# Side-chain replacements in a minibinder for bacterial cytidine deaminase

Near the N terminus of a bacterial cytidine deaminase, a glutamate sits in a long loop. In the starting model of this design run, it was surrounded by a tyrosine, a leucine, a lysine and two arginines, all from a 74-residue minibinder. Every structure and binding effect described here was predicted by computation, and none was measured in a laboratory.

Target sequence: MTKIPVGGETELPPEGEALLEAARAVQSRAYAPYSRFLVAAALRDENGMIHVGVNVENAAYPNGTCAETAAITAMVTAGAREIAAIAIVGGKGDFCPPCGACRQRIREFARPSALIFLSDENSQRRVHTLGELLPESFGPAHLLSNS

Starting binder: GSELRYYERLLRKLMDKYYPIFYEYEGILIQVRKNGGNASKKTVKRLKKLRKKLRKLKRKIYKVQYIVAQLRNQ

Computed backbone of the complex, before any changes:
């Protein structure tokens, strides 16, 4: 058995590269004076349009908004309803996967096969499917079925 | 016109080639992660072959995307 070599670059599809670049372009605009953890997200909707978001902290912590939610609200405001893929960048060393609540928010608009692209501070890249990060998830079909 | 449609069709064909290979590559990475990062020599070889194919296709995709972008701006 061989460990996969450290420093090998994960190969991403062109859309993943574009989404990570879009997220990085806005990352410094995040409002995170309390944690100093700047997070950005970029998603592509069903029409091919890119929407971005950054985390916005609040002194009353439960009122903060994650970057993924900001990108989703931008998508919905623009009239789109499906996340084709999403990229998330965080600022402190390790990959910043979406938290559990944000995984569920993504699931509302995405199939389990949707790709989630991550990048860490050292430009290492990782790709997951939503289903890998949120197995056996509750989704719209569970409530939209006819009685 | 017809030149834009040609390159848009070519781009679609390249993407249709790219994604099945990418999903095999990603599926192997998922299994390696489940196995604590350990892989056989065969698996490492397969990952390297798939990555090489993906990089070649991605270079072609970028070239065609550039051509499509230029034609759309005319």
């Amino acid at each position: 058995m061989t460990k996969i070599p450290v420093g090998g670059e994960t190969e991403l599809p062109p859309e993943g590269e574009a989404l990570l670049e879009a997220a990085r372009a806005v990352q410094s605009r995040a409002y995170a004076p309390y944690s100093r953890f700047l997070v950005a997200a970029a998603l592509r909707d069903e029409n091919g349009m890119i929407h971005v978001g950054v985390n916005v902290e609040n002194a009353a912590y439960p009122n903060g908004t994650c970057a993924e939610t900001a990108a989703i609200t931008a998508m919905v405001t623009a009239g789109a309803r499906e996340i084709a893929a999403i990229a998330i960048v965080g600022g402190k060393g390790d990959f910043c996967p979406p938290c559990g609540a944000c995984r569920q928010r993504i699931r509302e608009f995405a199939r389990p096969s949707a790709l989630i692209f991550l990048s860490d501070e050292n430009s290492q890249r990782r790709v997951h499917t939503l289903g890998e990060l949120l197995p056996e998830s509750f989704g719209p079909a569970h409530l939209l079925s006819n009685s | 016109g017809s030149e834009l449609r040609y390159y848009e069709r070519l781009l679609r064909k390249l993407m249709d080639k790219y994604y099945p290979i990418f999903y095999e590559y990603e599926g192997i990475l998922i299994q390696v992660r489940k196995n604590g990062g350990n892989a056989s020599k065969k698996t490492v070889k397969r990952l390297k072959k798939l990555r090489k194919k993906l990089r070649k296709l991605k270079r072609k995709i970028y070239k065609v995307q550039y051509i499509v972008a230029q034609l759309r701006n005319q």

The binder had two helices joined by a loop. Its second helix faced that glutamate, target Glu11, and nearby Pro14. Its first helix spanned target residues from Glu11 and Pro13 to Leu115, Val127 and Glu132, while its loop ran alongside the target's N terminus. A script chose each replacement and applied it to the best design so far, called the parent sequence.

## Valine in place of Tyr18

In the variant with valine in place of Tyr18, the predicted interaction with the target was greatly weakened. The tyrosine, on the first helix, had rested against target Pro13 and Pro14 and hydrogen-bonded to the backbone of Leu12. The variant could not be placed reliably on the target. Aromatic rings pair well with proline, and valine probably lacked both the surface and the hydrogen-bonding reach to substitute.

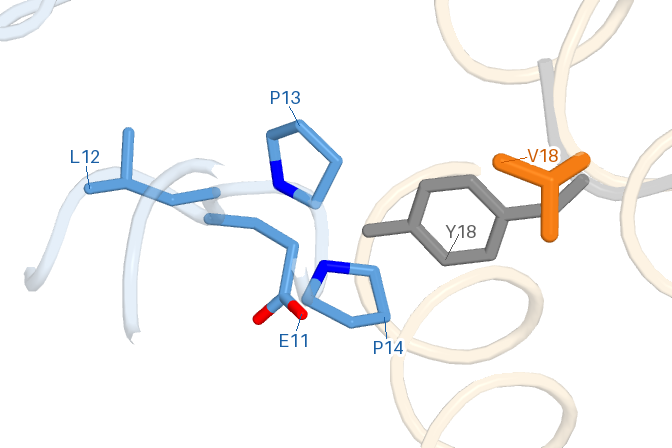
Valine (orange) in place of Tyr18 (gray), overlaid on the parent's pose beside target Leu12, Pro13 and Pro14 (blue). Each close-up shows one of several predicted models, with close polar atoms joined by dashes; only those that persist from model to model count as bonds in the text.

## Leucine in place of Arg51

With leucine in place of Arg51, the binder was predicted to bind more weakly. The arginine had reached from the second helix to hydrogen-bond with the backbone of target Glu9, and it also lay against Glu11. No dependable pose emerged for leucine, whose side chain offers neither a hydrogen bond nor a positive charge to this acidic stretch.

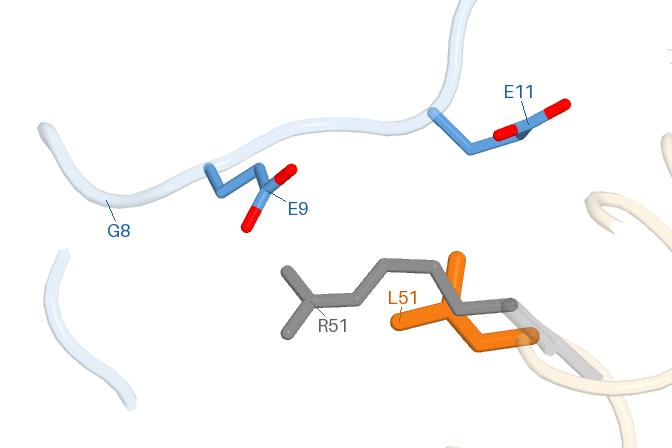
Leucine in place of Arg51, near target Gly8, Glu9 and Glu11.

## Arginine in place of Lys58

Arginine in place of Lys58 was worth a look, because it severely impaired modelled binding. The lysine had formed salt bridges with target Glu11 and Glu17, hydrogen-bonded to the Leu12 backbone and touched Pro14. Arginine kept the charge, yet the complex became uncertain. Its broad, flat tip may have been unable to satisfy partners arranged around lysine's compact amino group.

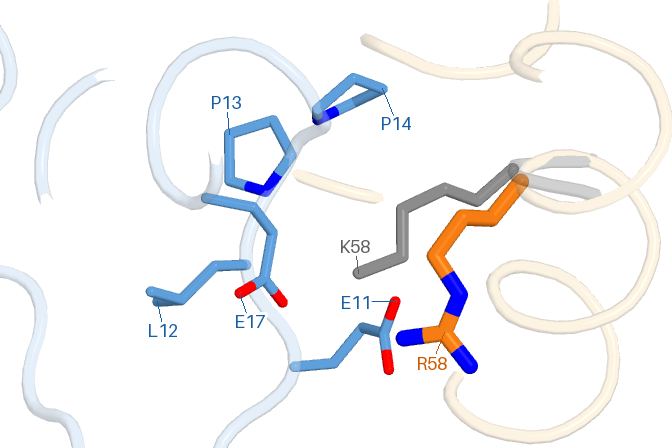
Arginine in place of Lys58, overlaid on the parent's pose with target Glu11, Leu12, Pro14 and Glu17.

## Phenylalanine in place of Leu54

Carrying phenylalanine in place of Leu54, the design was expected to be a much weaker binder than the parent sequence. The leucine had nestled against target Glu11, and the variant had no trustworthy pose. A rigid ring may have crowded the glutamate, which was also engaged by binder Arg55 and Lys58.

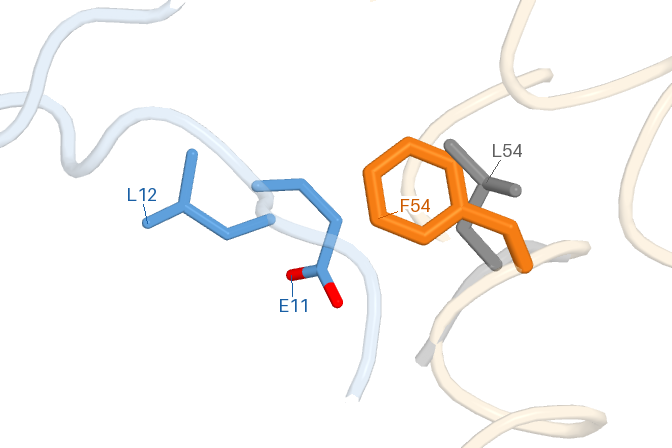
Phenylalanine in place of Leu54, overlaid on the parent's pose next to target Glu11 and Leu12.

## Lysine in place of Arg33

Lysine in place of Arg33 was predicted to leave the binder far less able to bind. The arginine had combined a salt bridge to target Glu132 with a hydrogen bond to the Val127 backbone and contact with His128. The variant's position on the target was unresolved. Lysine is shorter and has fewer hydrogen-bond donors, so it plausibly could not serve all these partners at once.

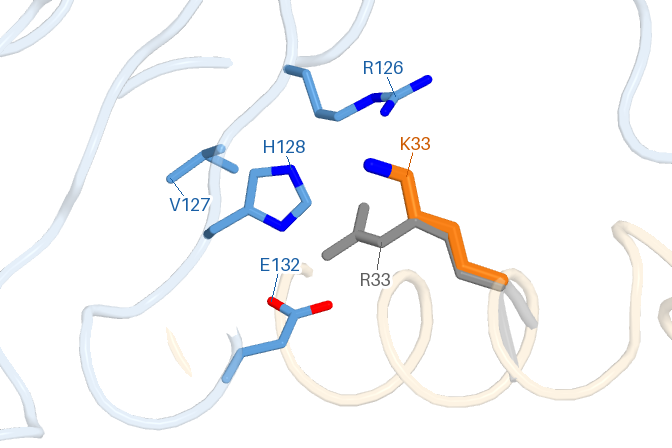
Lysine in place of Arg33, overlaid on the parent's pose with target Arg126, Val127, His128 and Glu132.

## Glutamine in place of Leu29

In the variant with glutamine in place of Leu29, the computed interaction was strengthened. Both side chains only grazed target Thr10, so the local contacts did not explain the gain. Elsewhere, binder Arg51 acquired a hydrogen bond to the backbone of target Gly7, perhaps reflecting a small adjustment of the target's loop. This variant became the parent sequence.

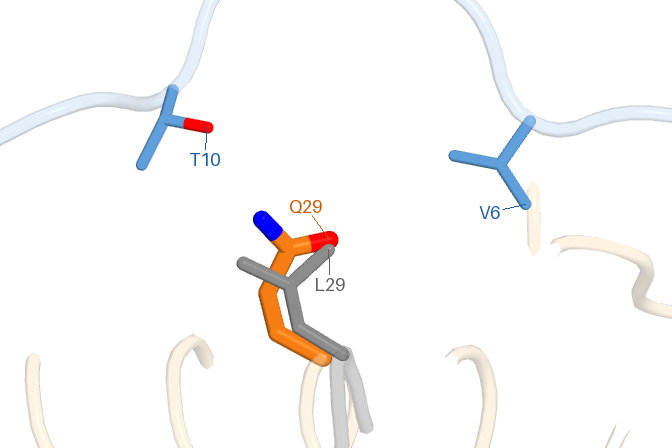
Glutamine in place of Leu29, near target Val6 and Thr10.

## Isoleucine in place of Phe22

With isoleucine in place of Phe22, the binder was predicted to bind far more weakly. The phenylalanine had covered a nonpolar patch formed by target Pro13, Leu115 and Val127, where the N-terminal loop meets the strands. Isoleucine yielded no convincing complex. Although also hydrophobic, it was probably too short to span that patch.

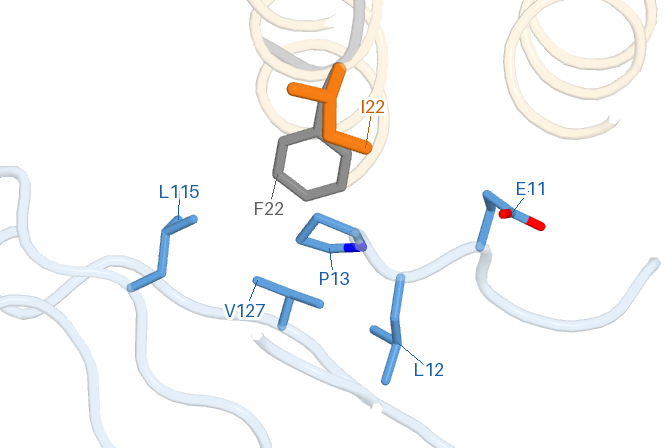
Isoleucine in place of Phe22, overlaid on the parent's pose with target Pro13, Leu115 and Val127.

## Methionine in place of Gln65

Methionine in place of Gln65 left modelled binding about where it was. Neither residue made a lasting contact with the target from this part of the second helix, which likely explains why polarity mattered so little. The parent sequence kept its glutamine.

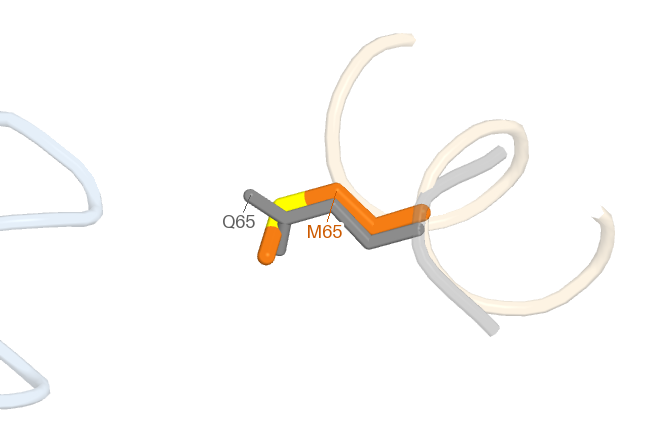
Methionine in place of Gln65, with no target residue close enough to be drawn.

## Tyrosine in place of Ala39

Carrying tyrosine in place of Ala39, the design was expected to be a weaker binder than the parent sequence. In the parent's model, the binder's loop paired with the target backbone to backbone, with Ala39 bonded to target Ile4 and Gly37 to target Val6. This pairing had shifted from the starting model, where the target partners were Thr2 and Ile4.

The tyrosine leaned on target Ile4, but both hydrogen bonds disappeared. Binder Val32 also lost contact with target Val6, and binder Asn38 with target Ile4. The larger side chain seemed to have disturbed the alignment of the chains.

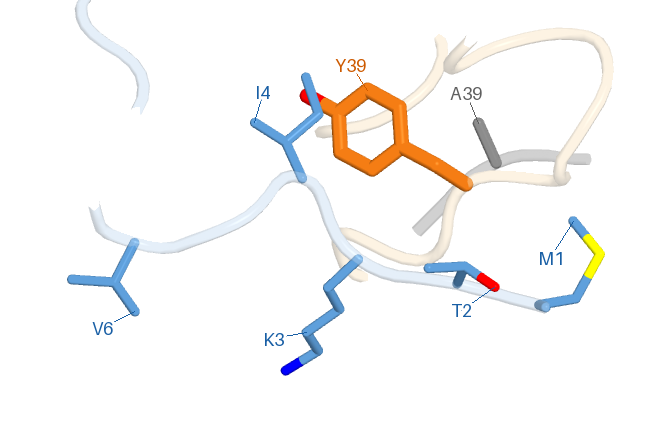
Tyrosine in place of Ala39, beside target Met1, Thr2, Lys3, Ile4 and Val6.

## Methionine in place of Gly37

Methionine in place of Gly37 was predicted to leave the binder less able to bind. The backbone hydrogen bond to target Val6 survived, but the new side chain added no contact, and binder Asn38 came away from target Ile4. Glycine can adopt backbone angles that are costly for other residues, so methionine may have strained the loop.

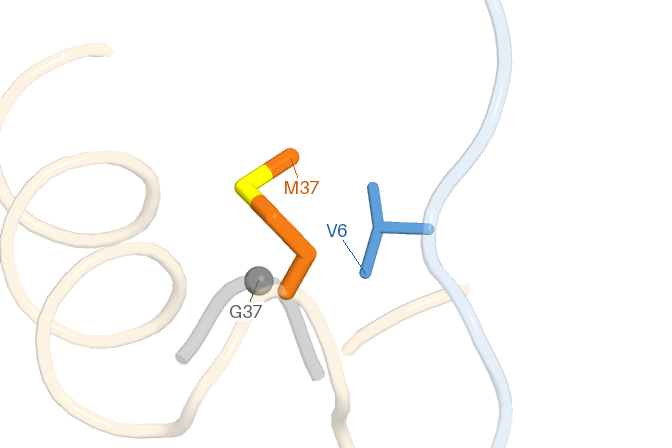
Methionine in place of Gly37, next to target Val6.

## Phenylalanine in place of Gln29

In the variant with phenylalanine in place of Gln29, the predicted interaction was greatly weakened. Glutamine had merely brushed target Thr10, yet with phenylalanine no reliable pose remained. Since glutamine had also outperformed leucine, this position may suit a flexible, polar side chain better than hydrophobic bulk, though the contacts could not confirm that.

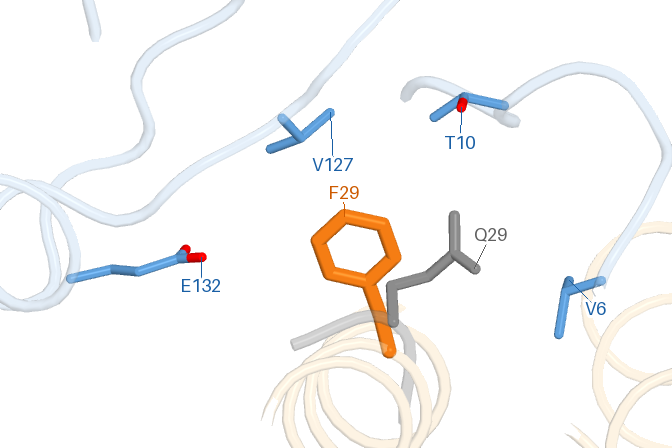
Phenylalanine in place of Gln29, overlaid on the parent's pose with target Val6, Thr10, Val127 and Glu132.

## Glutamine in place of Tyr18

With glutamine in place of Tyr18, the binder was computed to bind much more weakly, and its placement was uncertain. Unlike valine, glutamine could in principle have replaced the hydrogen bond to the backbone of target Leu12. That both fared badly suggested a need for tyrosine's length, its flat face against target Pro13 and Pro14, or both.

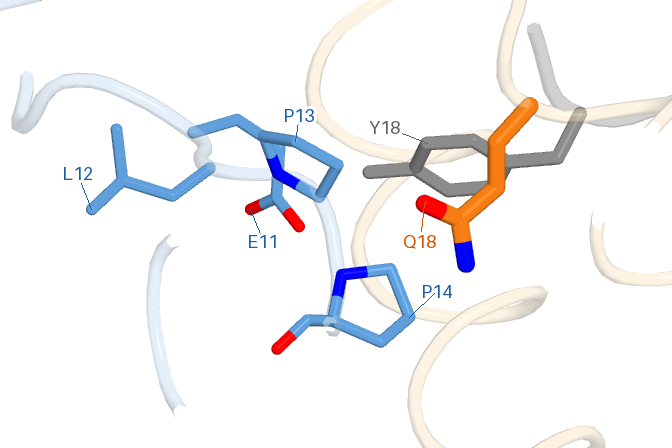
Glutamine in place of Tyr18, overlaid on the parent's pose beside target Leu12, Pro13 and Pro14.

## Methionine in place of Ala39

Methionine in place of Ala39 deserved attention, because it impaired predicted binding. It touched target Thr2, Ile4 and Pro5, but its backbone hydrogen bond moved from Ile4 to Thr2. As with tyrosine, binder Val32 and Gly37 lost their hold on target Val6, and binder Asn38 left target Ile4. The extra side-chain contacts apparently did not compensate for the disrupted pairing.

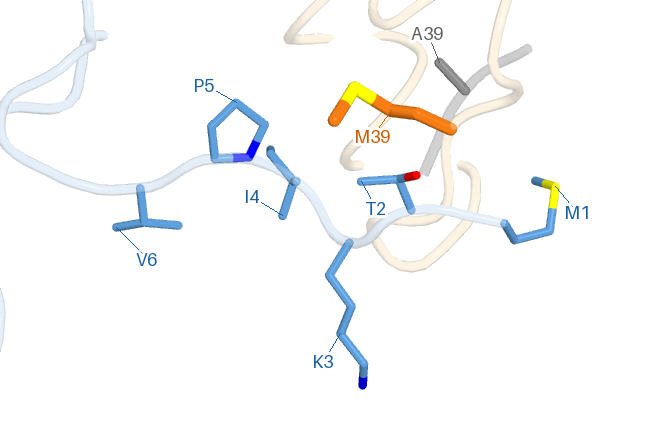
Methionine in place of Ala39, alongside target Thr2, Ile4, Pro5 and Val6.

## Phenylalanine in place of Glu26

Carrying phenylalanine in place of Glu26, the design was expected to be a stronger binder than the parent sequence. The glutamate had touched target Val127 while holding its negative charge close to that of target Glu132. Phenylalanine spread across target Leu115, Val127, His128 and Thr129.

Relief of the repulsion and added nonpolar contact probably outweighed the losses nearby, where binder Phe22 left target Leu115 and binder Ile30 left target Glu132. This variant, which retained Gln29, became the parent sequence.

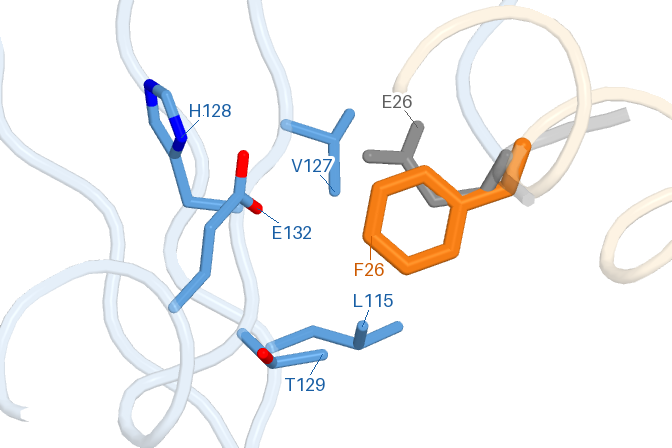
Phenylalanine in place of Glu26, with target Leu115, Val127, His128, Thr129 and Glu132.

## Isoleucine in place of Phe26

Isoleucine in place of Phe26 was predicted to leave the binder better able to bind. Isoleucine itself touched only target Val127, but binder Phe22 now gained contacts with target Leu12, Leu115 and Val127. Meanwhile, binder Tyr18 no longer rested on target Pro14, nor binder Arg33 on target His128.

The smaller side chain may have kept the position nonpolar while giving Phe22 room to settle, a reminder to judge a residue by its neighbors' contacts as well as its own. Ile26 was carried forward with Gln29 as the new parent sequence.

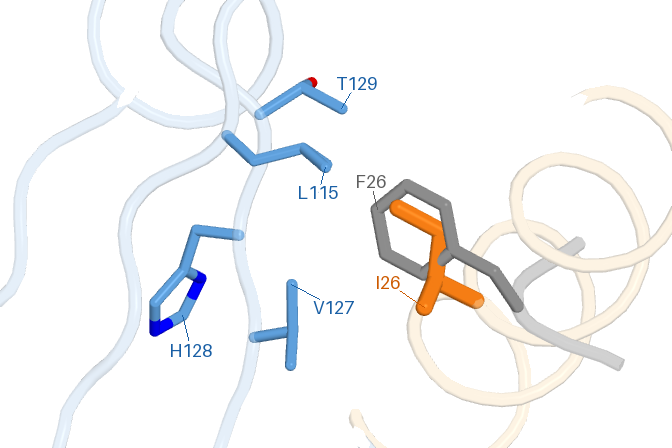
Isoleucine in place of Phe26, with target Leu115, Val127, His128 and Thr129.

## Lysine in place of Ala69

In the variant with lysine in place of Ala69, the computed interaction was essentially preserved. This position lay near the end of the second helix, and neither side chain engaged the target consistently. The added charge evidently found no partner, and the replacement was not kept.

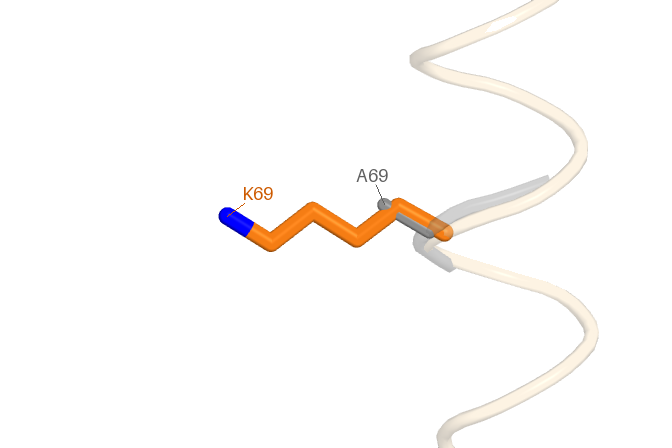
Lysine in place of Ala69, with no target residue near enough to appear.

## Isoleucine in place of Tyr23

With isoleucine in place of Tyr23, the binder was predicted to bind more weakly. The tyrosine had extended from the first helix to lie against target Ser113 and Leu115, hydrogen-bonding to the Ser113 backbone. Isoleucine made no persistent contact, presumably because it was too short and lacked the hydroxyl group.

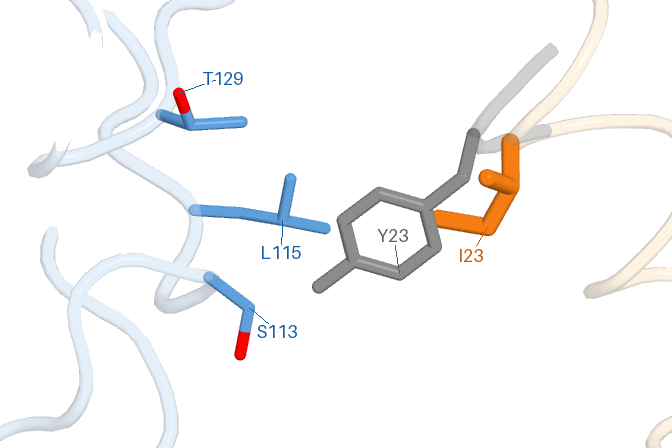
Isoleucine in place of Tyr23, near target Ser113, Leu115 and Thr129.

## Lysine in place of Ile26

Lysine in place of Ile26 was instructive, because it sharply impaired modelled binding. Its own contacts looked attractive: a salt bridge to target Glu132, a hydrogen bond to the Val127 backbone and contact with His128. However, binder Phe22 lost target Leu12, and binder Tyr25 lost its hydrogen bond to the backbone of target Glu11. Binder Val32 slid from target Val6 to Ile4, while binder Tyr18 and Gly36 picked up target Pro14 and Lys3, respectively.

These mixed changes did not clearly account for so large a drop. One possibility is that lysine competed with binder Arg33, which already used the same glutamate and backbone site.

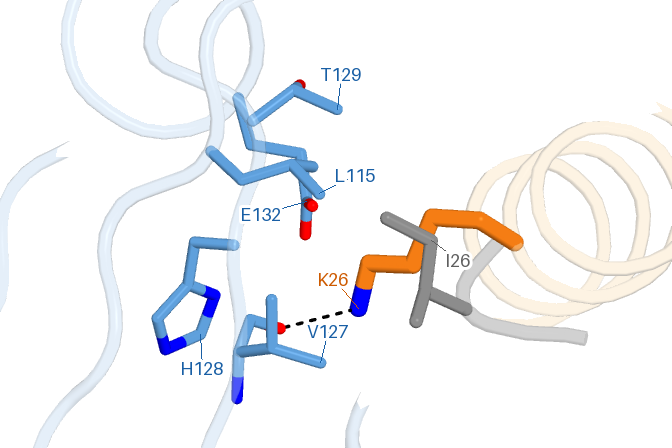
Lysine in place of Ile26, with target Leu115, Val127, His128, Thr129 and Glu132.

## What this target wants from a binder

The best design carried glutamine in place of Leu29 and isoleucine in place of Glu26. Its predicted binding was far better than the starting binder's, and its interface was modelled with confidence.

Final binder: GSELRYYERLLRKLMDKYYPIFYEYIGIQIQVRKNGGNASKKTVKRLKKLRKKLRKLKRKIYKVQYIVAQLRNQ

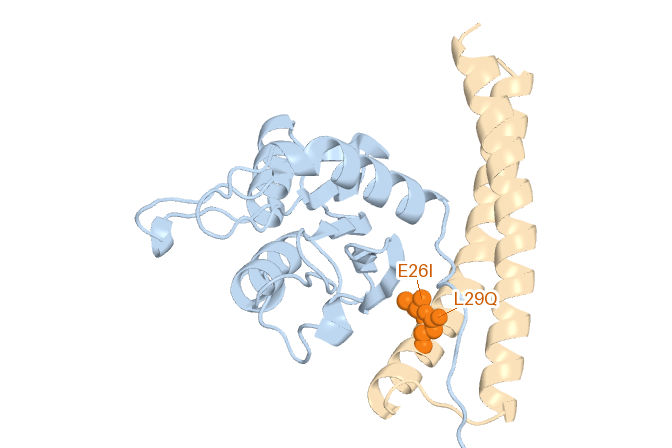
The whole final complex, with the target in pale blue, the binder in pale orange, and the replaced side chains Ile26 and Gln29 as orange spheres.

Around target Glu11, the predictions favored positive side chains of the proper shape: binder Lys58 bridging target Glu11 and Glu17, and binder Arg51 reaching the target's backbone, with Leu54 between them. Across the site, binder Arg33 linked target Glu132 to the neighboring strand. Exchanging lysine and arginine at binder position 33 or 58 was very costly despite the conserved charge.

Over the target's prolines and nonpolar strand residues, the predictions favored the binder's aromatic Tyr18, Phe22 and Tyr23, with both tyrosines also bonding to the target's backbone. Binder position 26 did best with a medium-sized hydrophobic residue, and position 29 with polar glutamine. In the binder's loop, small Gly37 and Ala39 suited backbone pairing with the target's N terminus.

The models argued against either charge at binder position 26, a bulky ring at 29 or 54, and large side chains at 37 or 39. The replacements tried at 65 and 69, away from the interface, made little predicted difference.